The target is the ferric uptake regulator (Fur family) from Negativicutes.

Target sequence: MEVLITLTAAELAKLLRDNGCKVTPQRLAVYDMLAHTTEHPTAEMIYNKVKEKYPTMSFATVYKSVEIFSKLHIIQVLNTGEDSFRYDANVMEHPHIRCMKCGKVCDVPHLDAKAIEDKVARDTGFTVQGHQFYFYGLCGDCQTQKN

Starting minibinder sequence: SIDRAALGVSPEVARRLKRLLDVLARYLARAERAGRDESREVMAVTRFYRQLKYLYENPDKFAGDPAEYRASLRRNLRGLRRVLAQ

Predicted complex (target, then binder):
Amino acid sequence: MEVLITLTAAELAKLLRDNGCKVTPQRLAVYDMLAHTTEHPTAEMIYNKVKEKYPTMSFATVYKSVEIFSKLHIIQVLNTGEDSFRYDANVMEHPHIRCMKCGKVCDVPHLDAKAIEDKVARDTGFTVQGHQFYFYGLCGDCQTQKN
Amino acid sequence: SIDRAALGVSPEVARRLKRLLDVLARYLARAERAGRDESREVMAVTRFYRQLKYLYENPDKFAGDPAEYRASLRRNLRGLRRVLAQ
Repeated sequence: MEVLITLTAAELAKLLRDNGCKVTPQRLAVYDMLAHTTEHPTAEMIYNKVKEKYPTMSFATVYKSVEIFSKLHIIQVLNTGEDSFRYDANVMEHPHIRCMKCGKVCDVPHLDAKAIEDKVARDTGFTVQGHQFYFYGLCGDCQTQKN
Repeated sequence: SIDRAALGVSPEVARRLKRLLDVLARYLARAERAGRDESREVMAVTRFYRQLKYLYENPDKFAGDPAEYRASLRRNLRGLRRVLAQ
């Protein structure tokens, strides 16, 4: 089901236009690569793959595109403790959990935040428009290892 | 919302980081105009600049993990320093 939460090219073009963003073949190609991968690529991996079809693609254009997509909430930025961030077009707002020892990152599927949002709205009087969960702990492998 | 001070980044350090980002943005713009934007050095600076920019602009994404926020900043600053020293 999560694989089905990506935009078509027409939907993306409309979203970009509605938000004052330029629609270019290069930008659409970056999203298309992200929408059809099951990997969590780095910007360099995105660049190398898209450059195969668009040899004039610049590294800066890749970063500008993922910055826009992140601001529009159509991709996620993943900080895995590595030297490079990774990106994911599957944007069902599902949290992830990071192992504080080894840096492994896993998805936390099926987390329903509605009750938490409802309580926040009641306690503050705000209309809640979103949330972010950060989970961290020890993965199974790190629990079974000596420190 | 969460600010950078709550994650252990003082206002003074944040101002220095913002100043660095502004300098890097100008450096990268000059490299692009000169046709050097895909040199090995410029690509590495681009990566560190964009990652530092994300960290600077999105402290709220790290609200539950201040130590990782600071570690990610340190890794990127160290990497940038190494590239620029060459």

Every structure and binding outcome here comes from computation, with no experimental measurement behind it.

Q: Binder residue L55, in helix 2, rests against the target's F85. What does the substitution L55P do?

A: The variant is less likely to bind, by the model, and cannot be placed reliably on the target. Proline lacks the backbone NH that a helix needs, so it probably distorts the segment facing F85. The starting design remains the incumbent, the best so far.

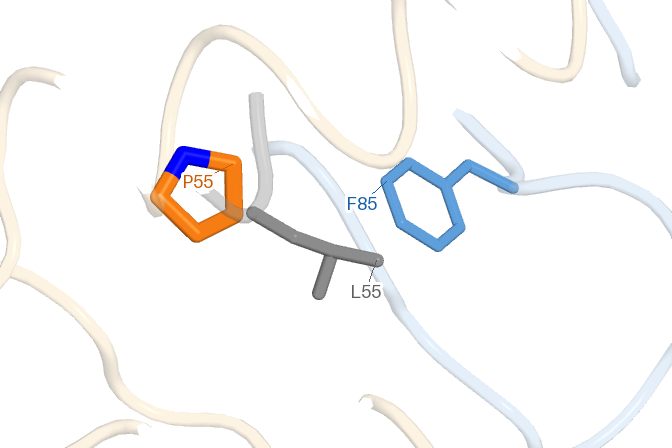
L55P beside target F85, with the variant overlaid on the earlier pose, the old side chain in gray, the new one in orange and the target in blue. These views use one predicted model apiece and draw its polar contacts as dashes; the text follows the consensus of the predictions, so the two can differ.

Q: In the binder, loop residue K61 grazes target Q132, and R75 in helix 3 lies against target G81. How does K61M/R75T fare?

A: It is a poorer predicted binder, with an uncertain position on the target. Threonine may be too short to reach G81, but the two substitutions cannot be judged separately. Neither is kept.

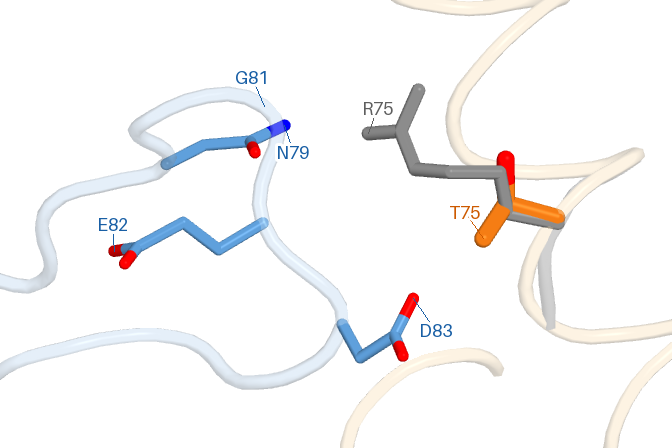
R75T overlaid on the earlier pose, near target N79, G81, E82 and D83.

Q: What if R75S alone changes the binder residue lying against target G81?

A: The result is expected to be a weaker binder, so the incumbent stays. No dependable pose emerges. Serine, like threonine, is much shorter than arginine, which suggests that reach toward this target loop matters.

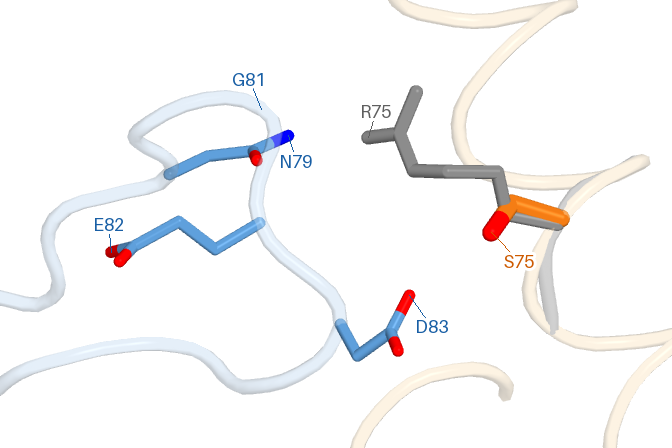
R75S superimposed on the earlier pose, with target N79, G81, E82 and D83.

Q: On binder helix 2, R50 packs against target Y63 and forms a salt bridge with target E67, while the binder's E57 holds a negative charge near that same glutamate. What comes of R50M/E57R?

A: This variant is far more likely to bind, by the model, and becomes the incumbent. M50 keeps the Y63 contact, and R57 forms a salt bridge with E67. Elsewhere, binder R47 gains packing against target S84, binder R75 a hydrogen bond to the target's G81 backbone, and binder R82 a salt bridge with target D83. Turning repulsion into attraction is a plausible reason, although this step isolates neither substitution.

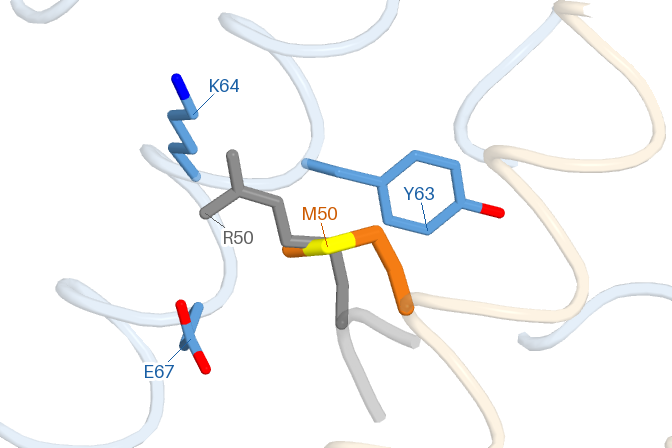
R50M among target Y63, K64 and E67.

Q: M43, in binder helix 2, touches two aromatic target residues, Y47 and F59. Where does M43L lead?

A: It gives a much poorer predicted binder and is dropped. L43 still meets F59 but loses Y47. Both side chains are hydrophobic, so the difference is probably shape: long, flexible methionine can span two rings that branched leucine cannot.

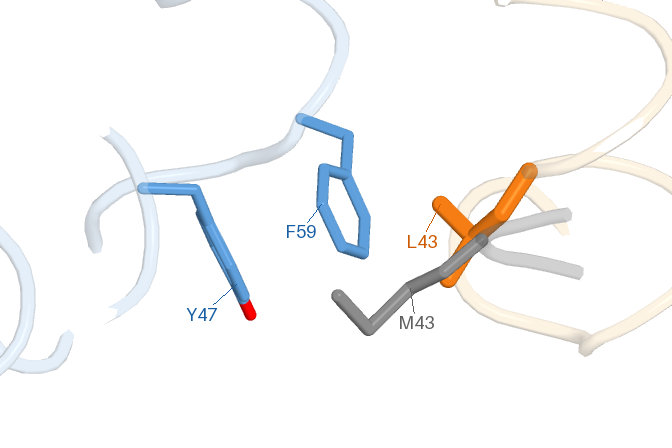
M43L next to target Y47 and F59.

Q: Binder Q51, in helix 2, hydrogen bonds to target Y63 and the backbone of target D83 and F85, and packs against S84 and F85. What is the effect of Q51I?

A: By the model, binding becomes far less likely, and no convincing complex forms. An isoleucine side chain cannot make hydrogen bonds, so the target's backbone groups would presumably lose their partner. The incumbent keeps Q51.

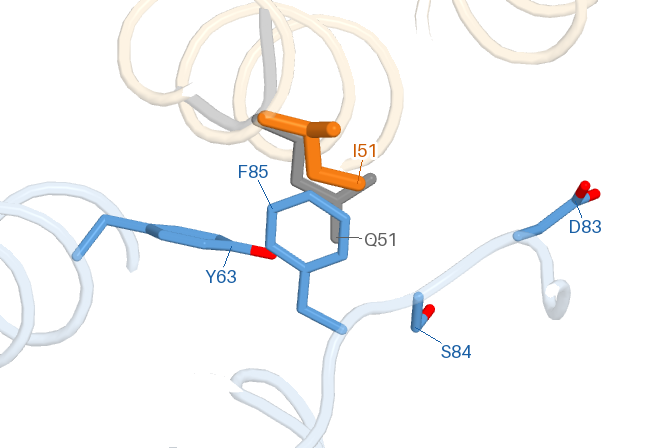
Q51I laid over the earlier pose, with target Y63, D83, S84 and F85.

Q: The binder's loop residue E38 packs against and hydrogen bonds to target Y47, and its R57 pairs with target E67. How does E38R/R57P compare?

A: A far weaker binder is expected, and the pair is discarded. With no trustworthy pose, the cause is open. Reversing the charge at position 38 could upset the Y47 contact, while proline at 57 cannot form the salt bridge and may bend helix 2.

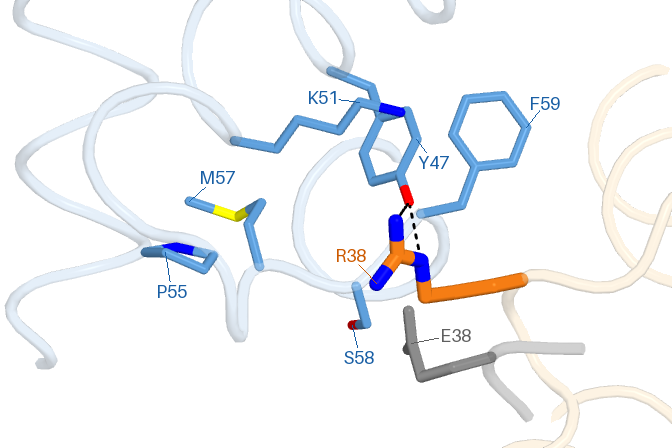
E38R with nearby target residues, including Y47, K51 and F59.

Q: In binder helix 2, T46 leans on target F59, and Q51 makes its hydrogen bonds to target Y63, D83 and F85. What happens with T46L/Q51Y?

A: This is a much poorer predicted binder whose placement is unresolved, and the incumbent stands. Either larger side chain might crowd the interface. Losing glutamine's hydrogen bonds would fit the Q51I result, though T46L may also contribute.

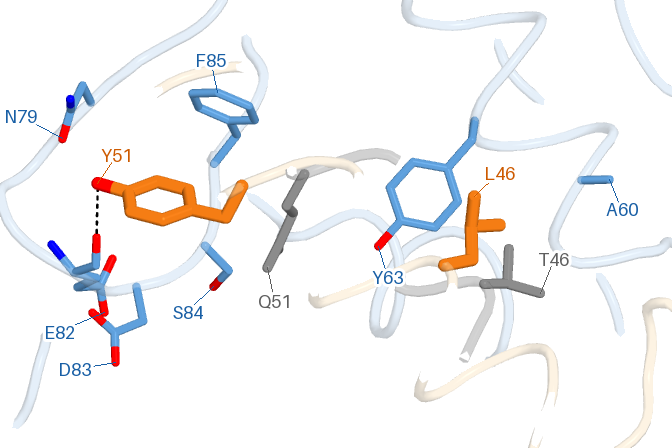
T46L/Q51Y with target residues including A60, Y63, D83 and F85.

Q: D65 sits in a binder loop and has no consistent contact with the target. What does D65M do?

A: The model makes this variant far less likely to bind and finds no reliable pose, so D65 stays. The contacts do not explain the result. Aspartate may help shape the binder's own loop, but that is conjecture.

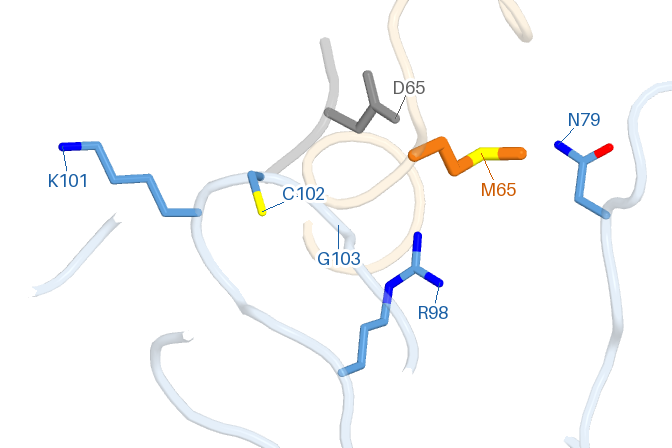
D65M overlaid on the earlier pose, near target N79, R98, K101, C102 and G103.

Q: Binder R47, in helix 2, packs against target Y63 and S84 and hydrogen bonds to S84. What follows from R47K/D65V, which also replaces that loop aspartate?

A: The variant is expected to be a much weaker binder and is set aside, with no clear docking position. Lysine keeps the charge but lacks arginine's broad hydrogen-bonding tip. However, replacing D65 alone is already costly in D65M, so the loss cannot be pinned on R47K.

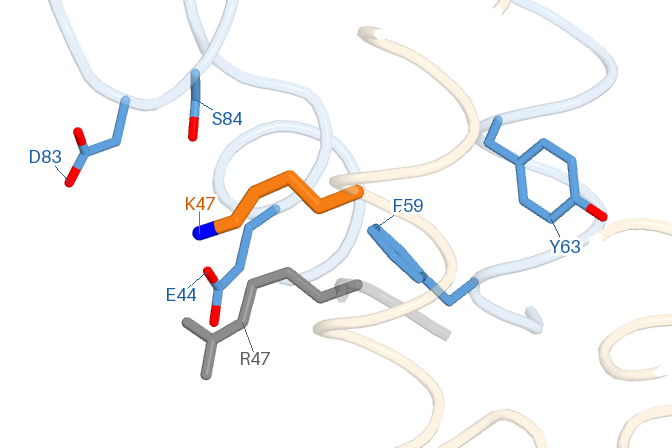
R47K among target E44, F59, Y63, D83 and S84.

Q: R47Y/F62Y changes the same binder arginine, next to target Y63 and S84, and the binder's loop residue F62, which touches target N79. How does it turn out?

A: It yields a far poorer predicted binder without a credible pose, and neither change is kept. Tyrosine at 47 removes a positive charge near acidic target residues, and at 62 it adds a hydroxyl that may not fit. Either could be responsible.

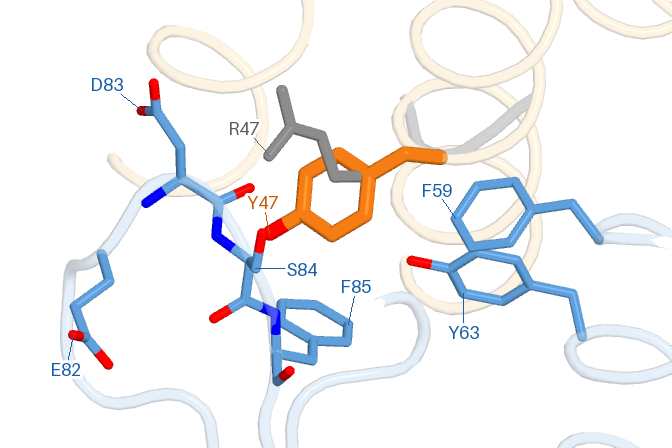
R47Y superimposed on the earlier pose, with target residues including Y63, E82, D83 and S84.

Q: F48 in binder helix 2 only brushes target D83, and E68 in binder helix 3 hydrogen bonds to target N79. What does F48Y/E68F bring?

A: The design is more likely to bind, by the model, and takes over as incumbent. Y48 packs against D83 and hydrogen bonds to it, while F68 lies on target N79 and G81. Binder R47 trades its hydrogen bond to target S84 for a salt bridge with D83, and binder R82 loses its own bridge there. The added hydroxyl and the flat ring may both suit this target loop, but their shares are unknown.

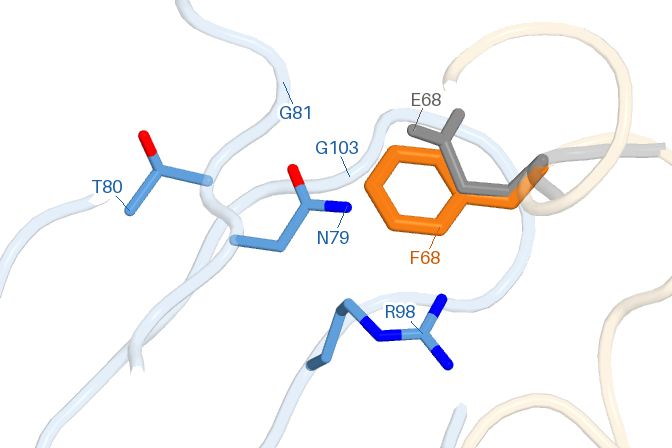
E68F near target N79, T80, G81 and R98, with the old binder overlaid on the new pose.

Q: In binder helix 3, F68 now covers target N79 and G81, and N76 has only slight contact with target D83. What about F68N/N76R?

A: It is expected to be a far weaker binder, leaving the incumbent in place. R76 reaches target F85 and hydrogen bonds to the backbone of target E82, but N68 scarcely meets N79. Binder R47 loses its D83 salt bridge and its packing on target S84, and binder Y48 loses its hydrogen bond to D83. The new contacts apparently fail to offset these losses, whichever substitution causes them.

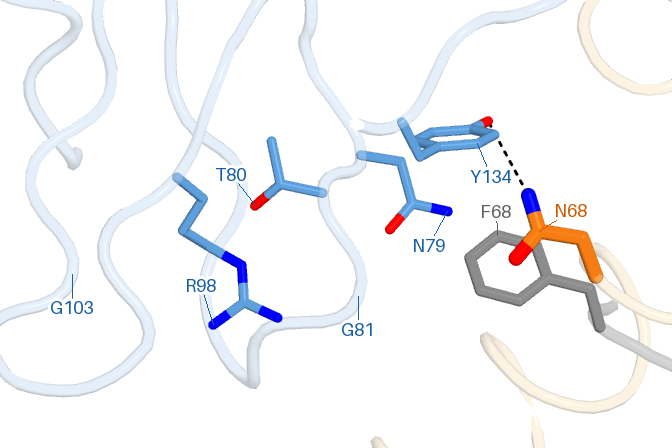
F68N with target residues including N79, T80, G81 and R98.

Q: The binder's loop residue G64 makes no lasting contact with the target. How does G64S fare?

A: It is about as likely to bind as the incumbent, by the model, and is not carried forward. S64 finds no steady partner either, although binder R47 regains a hydrogen bond to target S84. The loop seems to tolerate a small, neutral side chain here.

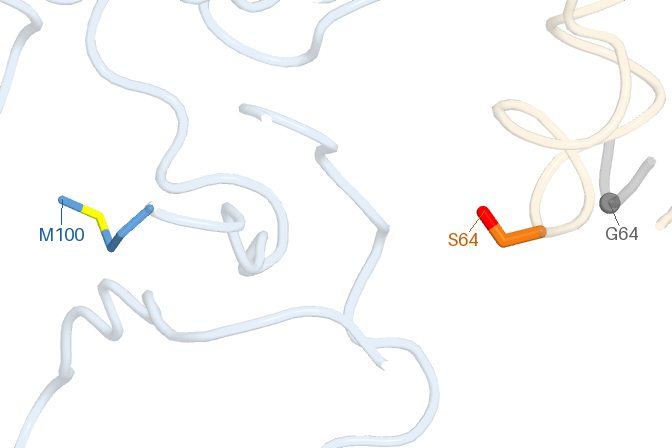
G64S near target M100.

Q: M50, in binder helix 2, rests against target Y63 and E67. What is the effect of M50F?

A: The result is a far better predicted binder and the new incumbent. F50 keeps both contacts and adds target K64, while binder T46 gains contact with target A60. The broad ring probably fills this surface more fully, lying against tyrosine and the nonpolar stems of lysine and glutamate. As a single substitution, it can take the credit.

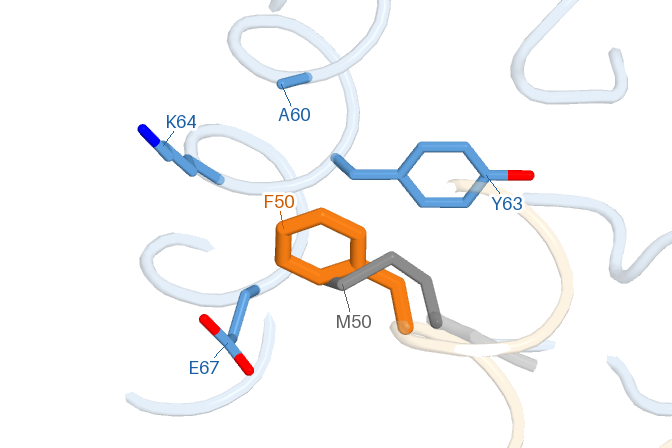
M50F among target A60, Y63, K64 and E67.

Q: With binder F50 lying across target Y63, K64 and E67, what does F50S do?

A: Binding is less likely, by the model, so F50 stays. S50 touches only Y63, and binder T46 loses target A60. A small polar side chain presumably leaves much of the patch uncovered.

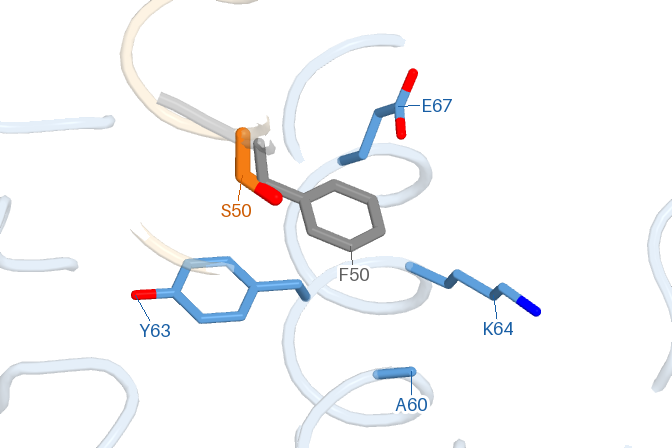
F50S beside target A60, Y63, K64 and E67.

Q: L55 in binder helix 2 still sits against target F85. How does L55K compare?

A: The model expects a much weaker binder, and the incumbent holds. K55 still packs against F85, but binder S72 loses its hydrogen bond to target N79. Partly burying a charge beside a hydrophobic ring is probably costly, even when the contact survives.

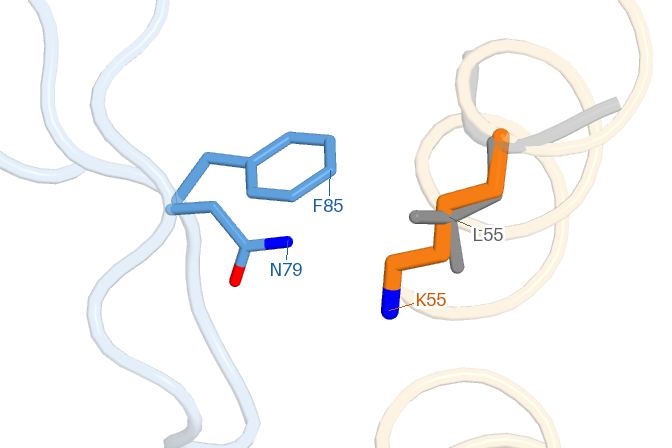
L55K with target N79 and F85.

Q: Binder F50 spans target Y63, K64 and E67, and the binder's loop residue G64 now just skims target Y136. What comes of F50L/G64D?

A: It makes a far poorer predicted binder and is not kept. L50 hardly reaches Y63 and E67, and D64 has no steady partner. Binder F68 loses contact with target R98, although binder R47 gains a hydrogen bond to the backbone of target D83. Reduced packing at position 50 would agree with F50S, but the new loop charge may add to the loss.

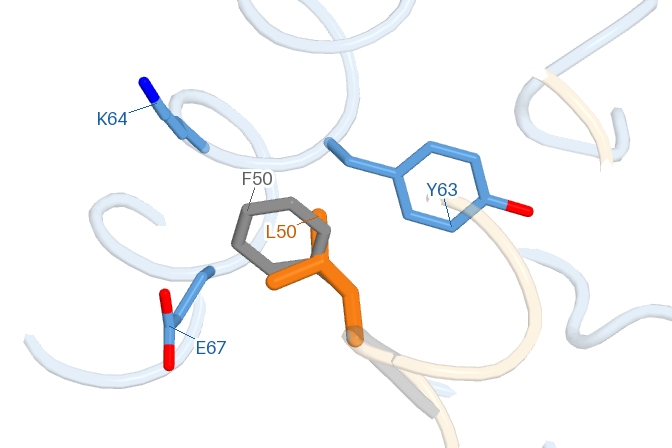
F50L near target Y63, K64 and E67, with the old binder laid over the new pose.

The best design overall carries F48Y/R50F/E57R/E68F relative to the start. It is expected to be a far stronger binder, and its interface is modelled with confidence.

Its sequence: SIDRAALGVSPEVARRLKRLLDVLARYLARAERAGRDESREVMAVTRYYFQLKYLYRNPDKFAGDPAFYRASLRRNLRGLRRVLAQ

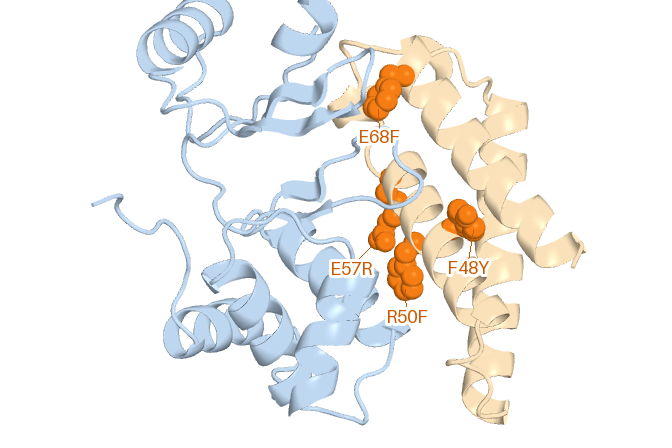
The whole final complex, with the target in pale blue, the binder in pale orange and the side chains that differ from the start as orange spheres.

For this target, the predictions favor an interface carried mainly by binder helix 2, with well-fitted packing against the target's aromatic residues. On the binder, that means a long, flexible M43 for target Y47 and F59, a compact T46 for target F59, A60 and Y63, and an aromatic ring at 50 for target Y63, K64 and E67. Binder Y54 and L55 cover target F85.

They also favor matched polar partners. Binder Q51 offers an amide to the backbone of target D83 and F85, and binder Y48 offers a hydroxyl to D83. Positive side chains meet the target's acids, with binder R47 pairing with E44 and D83, and binder K53 and R57 with E67. From helix 3, the binder's flat F68, polar S72 and long R75 engage the target loop around N79 and G81. The support for Y48, R57 and F68 comes only from paired substitutions.

The predictions disfavor proline in binder helix 2, smaller side chains at 43, 50 or 75, a charge at 55, and loss of the glutamine at 51. A negative charge facing target E67 is probably best avoided too. They also favor leaving binder D65 alone: it touches target M100 in the final complex, but replacing it is costly even in a design where it has no steady contact.